The target was a heavy-metal-associated domain-containing protein from Burkholderiales: MPEHTLLIPDLNCDHCVRSVTAALRALDPQAQVQVKLSQRLVQVITEATPAAVALALTAEGYPPQVEKD

The starting binder was a nanobody (VHH): QVQLQESGGGLVQPGGSLRLSCAASGSISGAIYSGWYRQPPGKQREWVATIFRGGEIAYADSVKGRFAISRDNAKNTVYLQMNDLKPEDTAVYYCNARYKGVPSWGQGTQVTVSS

The two are predicted to dock like this:
């Protein structure tokens, strides 16, 4: 499964980590999620497209920063 | 907790079409997103398509161009139109809807594509 790394500027607390993790696992139950809170990074291994991941996170209030590729 | 019921599965020949329905017992427009998943024989459940509250849609690469997800908020129903079906599309298809918290899931409907 492809791996995606996303910067989430609004990721600032342990509760935020649980919310982001839950949103991604709701999108794809097989998703493997690792959150690096101090870096505001989320790493996710999923068959969901980067667009779907970004939309799910945005819907939870945690829009990822758009990176050029 | 909203209850979901899938229907529309069946046996179809390769190249054929089916439309799946996912009827919700409550408002589907209240869901953050809803979507379709499938579990092929002997494999884990995999993501197929999602429709978000704002109308945005995303598909797995394996179904893009062949499947179309849609939503009818008045009927509290999400649809998956499946065209140009292939044997590898054979699976139990599940729908879900995510509200705050964990998503609600249906019981599944079998789709079999075989000559």
């Amino acid at each position: 499964m492809p791996e995606h790394t996303l910067l989430i500027p609004d990721l600032n607390c342990d509760h935020c980590v649980r919310s982001v993790t839950a949103a991604l696992r709701a999108l794809d139950p097989q998703a493997q999620v690792q959150v690096k809170l101090s870096q505001r990074l989320v790493q996710v291994i999923t068959e969901a497209t980067p667009a779907a991941v970004a939309l799910a996170l945005t819907a939870e209030g945690y829009p990822p920063q758009v990176e050029k590729d | 907790q909203v209850q979901l019921q899938e229907s529309g599965g069946g046996l179809v020949q390769p190249g054929g079409s089916l439309r799946l329905s996912c009827a919700a017992s409550g408002s589907i427009s209240g869901a953050i997103y809803s979507g379709w998943y499938r579990q092929p024989p002997g494999k884990q459940r995999e993501w197929v398509a999602t429709i978000f509250r704002g109308g945005e849609i995303a598909y797995a690469d394996s179904v893009k161009g062949r499947f179309a997800i849609s939503r009818d908020n008045a009927k509290n129903t999400v649809y998956l139109q499946m065209n140009d079906l292939k044997p590898e599309d054979t699976a139990v298809y599940y729908c879900n809807a995510r509200y705050k918290g964990v998503p609600s899931w249906g019981q599944g409907t079998q789709v079999t594509v075989s000559s």

The site covered target residues S19, A22, A23, A26, L27, A52, L55, A56, A59 and E60 in helices, and D28, P29, Q30, E47, A48 and T49 in loops. Numbering runs sequentially along each chain. All structures and binding outcomes here were computed, not measured. Each candidate was compared with the parent sequence, meaning the best design up to that point.

## Candidate 1: Y33->F + V102->S

These mutations fell in the binder's CDR1 and CDR3. The starting design had no reliable placement on the target, so neither old residue had contacts to assign. With both made, the binder was predicted to bind better, and this became the parent sequence.

F33 lay against target A26 and L27, while S102 made no lasting contact. Dropping the tyrosine hydroxyl may have suited that nonpolar patch, though neither mutation was tested alone.

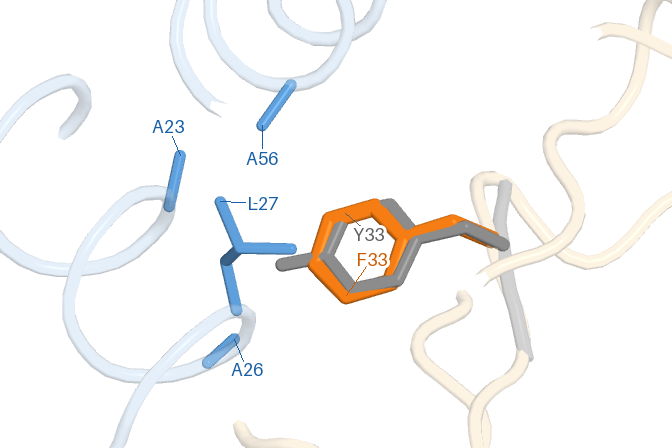
Y33->F near target A23, A26, L27 and A56, with the old side chain gray, the new one orange and target residues blue. In every panel, a dashed line is a polar contact in that particular model; the text follows the consensus of the predictions, so the two can differ.

## Candidate 2: S34->A

Binder S34, in CDR1, had no consistent contact with the target. S34->A appeared to impair predicted binding and was not kept. The alanine made no regular contact either, so the interface did not explain the loss.

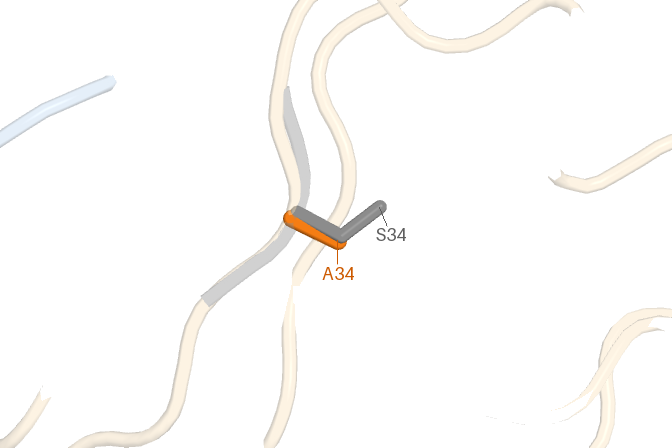
S34->A, with no target residue close enough to draw.

## Candidate 3: F52->M

Binder F52, in CDR2, rested on target A52, L55 and A56. In the F52->M variant, modelled recognition of the target was far poorer, and no dependable binding position emerged. Methionine is hydrophobic too, but its flexible chain probably could not replace a flat ring over small alanine side chains.

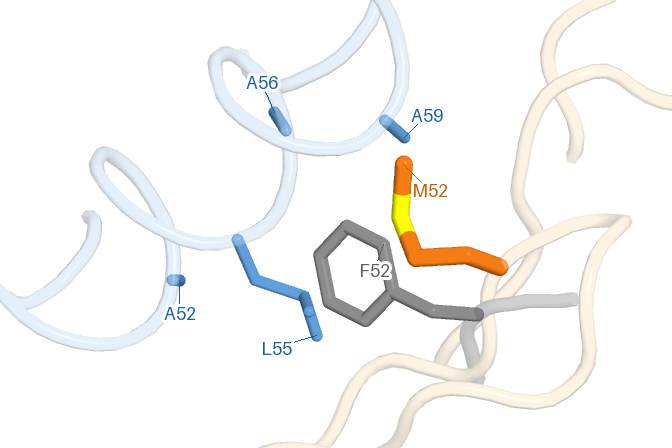
F52->M beside target A52, L55, A56 and A59.

## Candidate 4: I32->T + F33->S + T50->A

In CDR1, I32 touched target A59 and F33 touched target A26 and L27. T50, in CDR2, also met target L27. What these mutations did to predicted binding was weaken it sharply, leaving the binder without a credible placement. All three side chains shrank, so lost nonpolar contact was a likely cause, but no one mutation could be blamed.

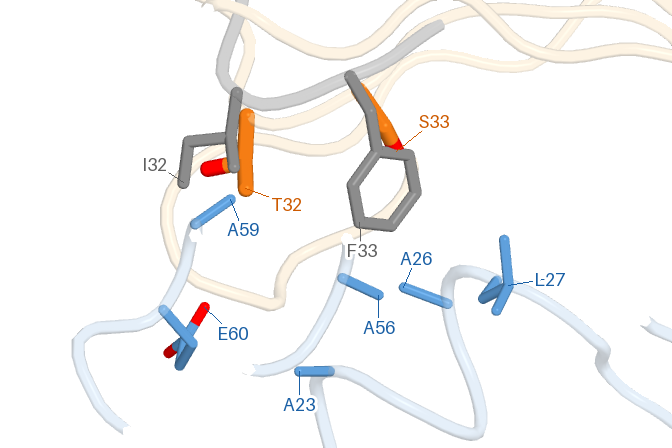
F33->S and I32->T laid onto the parent's pose, with target A23, A26, L27, A56, A59 and E60.

## Candidate 5: A58->I

Binder A58, in CDR2, sat against target A52. In silico, A58->I lowered expected affinity greatly, and the complex became uncertain. Two alanines can touch only where the backbones come close, so a branched isoleucine may have had no room.

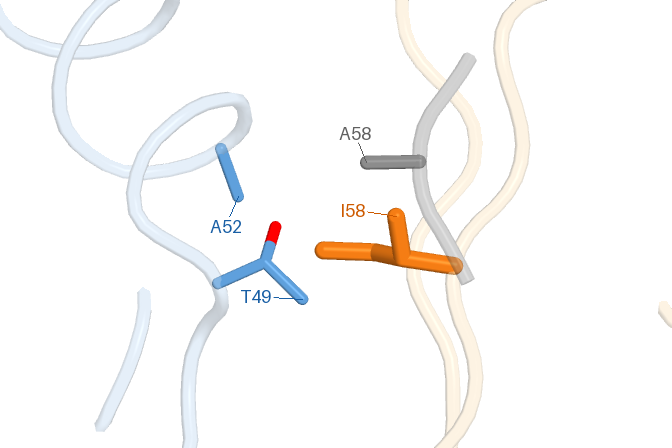
A58->I next to target T49 and A52.

## Candidate 6: R53->N + E56->Y

Both sites were in CDR2, where R53 had no persistent target contact and E56 leaned on target L55. For this variant, predicted affinity fell steeply relative to the parent sequence, with no trustworthy pose. Tyrosine may have been too bulky beside target L55, or asparagine may have altered the loop. The pair did not separate those possibilities.

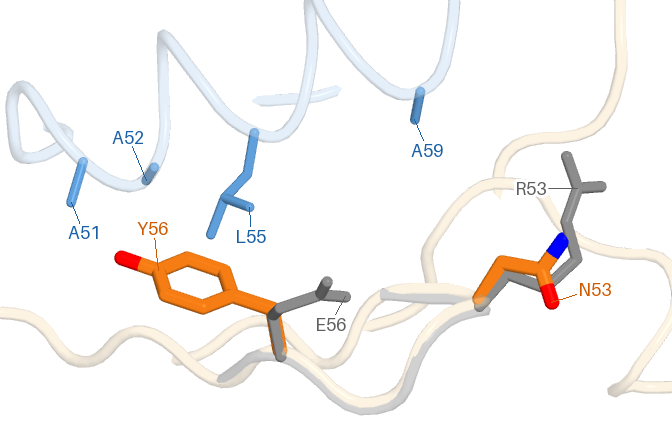
E56->Y and R53->N laid onto the parent's pose, with target A51, A52, L55 and A59.

## Candidate 7: T50->H

Binder T50 touched the side chain of target L27. With histidine there, the binder was predicted to bind far worse and could not be placed reliably. A larger, polar ring probably fitted badly where the compact threonine had met the leucine.

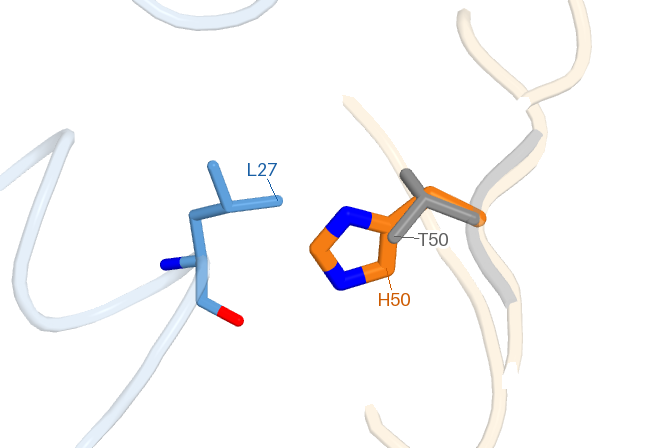
T50->H laid onto the parent's pose, beside target L27.

## Candidate 8: F33->W

Binder F33 covered target A26 and L27. F33->W appeared to impair modelled binding, and the binder's position became doubtful. Tryptophan kept the aromatic character, which suggested that its extra size or polar NH was the problem.

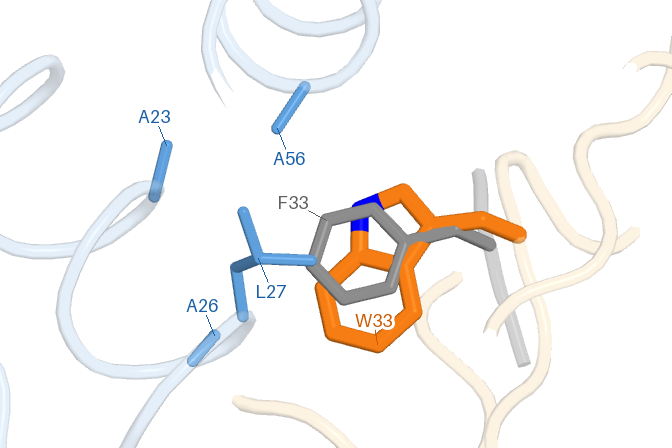
F33->W near target A23, A26, L27 and A56.

## Candidate 9: F52->Y

This mutation added a hydroxyl to the binder ring lying on target A52, L55 and A56. In the F52->Y variant, predicted recognition was much poorer, with no convincing complex. A buried hydroxyl needs space and a hydrogen-bond partner, and this nonpolar patch may have offered neither.

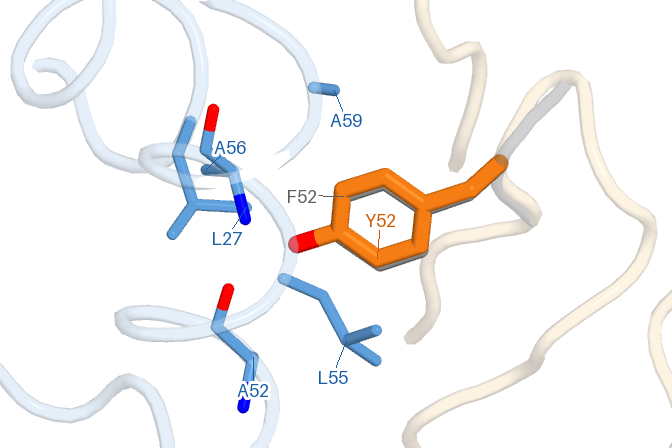
F52->Y laid onto the parent's pose, with target L27, A52, L55, A56 and A59.

## Candidate 10: E56->L + N96->M

Binder E56 touched target L55, and N96, in CDR3, hydrogen-bonded to the backbone of target A26. What the pair did to computed binding was weaken it.

L56 still met target L55, but M96 only grazed target A26. Binder W47 lost target T49 and A52, and binder R98 lost target A23, while binder R45 gained a backbone hydrogen bond to target Q30. Methionine could not replace the asparagine's hydrogen bond, which may have let the binder shift, although the leucine could also have contributed.

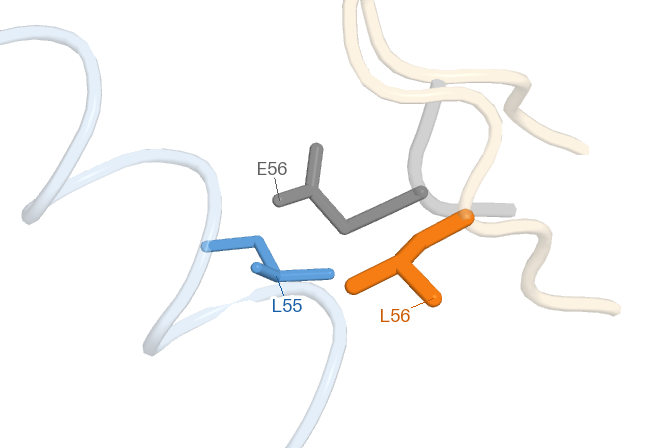
E56->L beside target L55.

## Candidate 11: R98->W

Binder R98, in CDR3, lay along target A23 and A26 and formed a salt bridge with target E60. In silico, R98->W left expected affinity about the same, so the parent sequence stayed.

W98 covered target A22, A23 and A26 and hydrogen-bonded to target E60. Binder F33 gained contact with target A56, while binder P103 lost target A26. Tryptophan seemed able to do both of arginine's jobs, giving the alanines a nonpolar surface and the glutamate a hydrogen-bond donor.

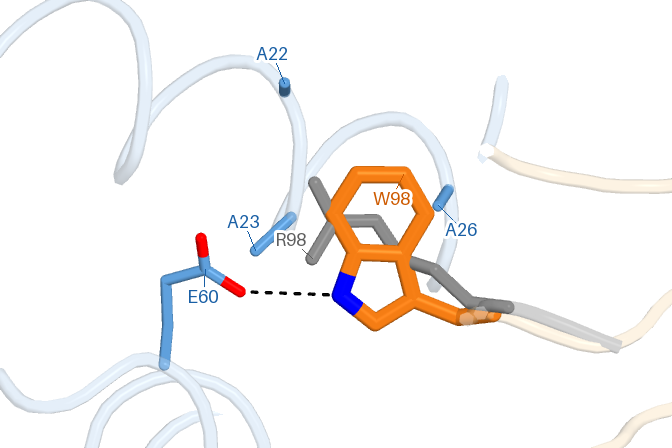
R98->W with target A22, A23, A26 and E60.

## Candidate 12: F33->V

Here valine replaced the binder ring that contacted target A26 and L27. For the F33->V variant, predicted affinity fell far below that of the parent sequence, and no reliable pose remained. Valine was nonpolar but probably too short to fill the same space.

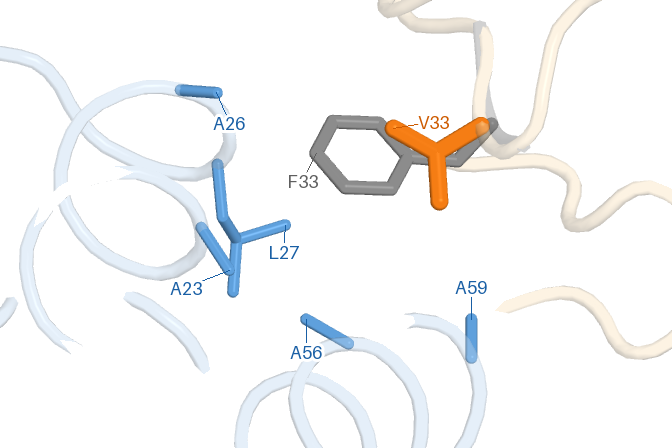
F33->V laid onto the parent's pose, with target A23, A26, L27, A56 and A59.

## Candidate 13: F33->L + N96->Q

Both binder residues met target A26, F33 through nonpolar contact that extended to target L27, and N96 through a hydrogen bond to the backbone. With both mutations made, the binder was predicted to bind much worse, and its placement was unresolved. Leucine lacked the flat ring, and glutamine's extra carbon may have misplaced the amide. Either could have been responsible.

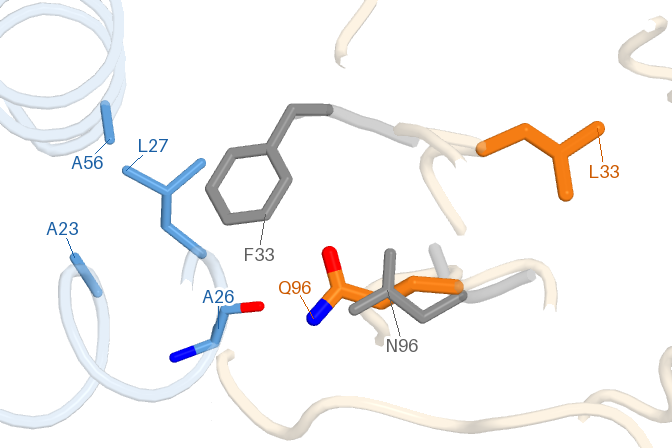
F33->L and N96->Q laid onto the parent's pose, with target A23, A26, L27 and A56.

## Candidate 14: F52->S + R53->W

Binder F52 sat on target A52, L55 and A56, while its neighbor R53 had no regular contact. The pair appeared to impair predicted binding severely, giving no dependable complex. Loss of the phenylalanine was the likelier cause, given the earlier single mutations there, but the tryptophan's effect was not isolated.

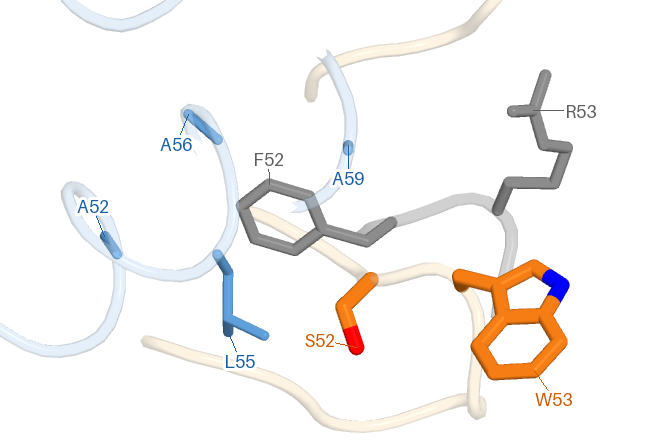
F52->S and R53->W laid onto the parent's pose, with target A52, L55, A56 and A59.

## Candidate 15: E56->Q

Binder E56 rested against target L55. In the E56->Q variant, predicted recognition was better, and it became the parent sequence.

Q56 touched the same leucine, so no new contact explained the gain. Glutamine has nearly the shape of glutamate without the charge, which may have made it easier to hold against a nonpolar surface.

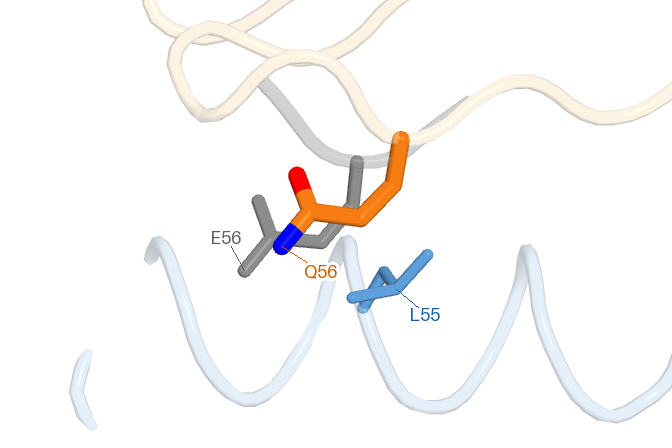
E56->Q beside target L55.

## Candidate 16: I32->K + S34->A + P103->T

In the new parent sequence, I32 only brushed target A59, S34 had no lasting contact, and P103, in CDR3, touched target A26. What these mutations did to predicted binding was strengthen it greatly, and all three were kept.

K32 lay against target A59 and formed a salt bridge with target E60. A34 still made no consistent contact, and T103 stayed on target A26. Binder F33 gained target A56, and binder R98 traded target A23 for A22. The lysine was the most plausible contributor, with a hydrocarbon stem for the alanine and a charged tip for the glutamate, but it was never tested alone. S34->A had been unfavorable by itself, so its presence here did not show that it helped.

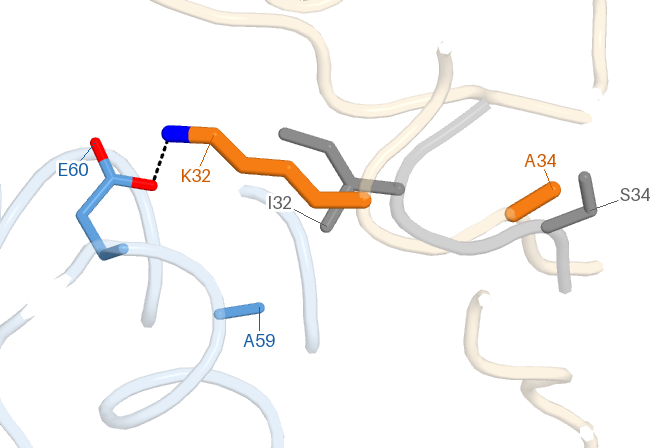
I32->K and S34->A, with target A59 and E60.

## The resulting design

The best design overall was candidate 16, which carried I32->K + Y33->F + S34->A + E56->Q + V102->S + P103->T: QVQLQESGGGLVQPGGSLRLSCAASGSISGAKFAGWYRQPPGKQREWVATIFRGGQIAYADSVKGRFAISRDNAKNTVYLQMNDLKPEDTAVYYCNARYKGSTSWGQGTQVTVSS

It was predicted to bind far better than the start, with a confidently modelled interface.

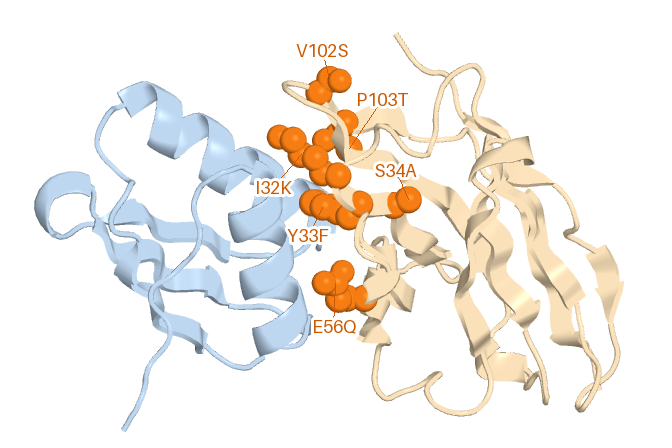
The whole final complex, with the target pale blue, the binder pale orange and side chains that differ from the start as orange spheres.

## What the predictions favored

The predictions favored two phenylalanines against the target's alanine-rich helices: binder F33 on target A26, L27 and A56, and binder F52 on target A52, L55 and A56. Every alternative tried at either position did worse, alone or in combination, including other aromatics. Compact residues suited binder positions 50 and 58, where histidine and isoleucine, respectively, were very costly.

Around that core, neutral Q56 was preferred to glutamate beside target L55. Target E60 paired with binder K32 and R98, and tryptophan served about equally well at 98. Binder N96 hydrogen-bonded to the backbone of target A26 and looked worth keeping, although it was only ever changed alongside another residue.

The binder's framework also took part, but was never mutated. Y37 hydrogen-bonded to the backbone of target A26 and L27 and touched target L27 and P29. Binder W105 met target P29, binder Q44 and R45 met target Q30, and binder W47 met target E47 and A48.

On these predictions, the things to avoid were reshaping either phenylalanine or giving it a hydroxyl, crowding positions 50 and 58, and leaving a negative charge against target L55.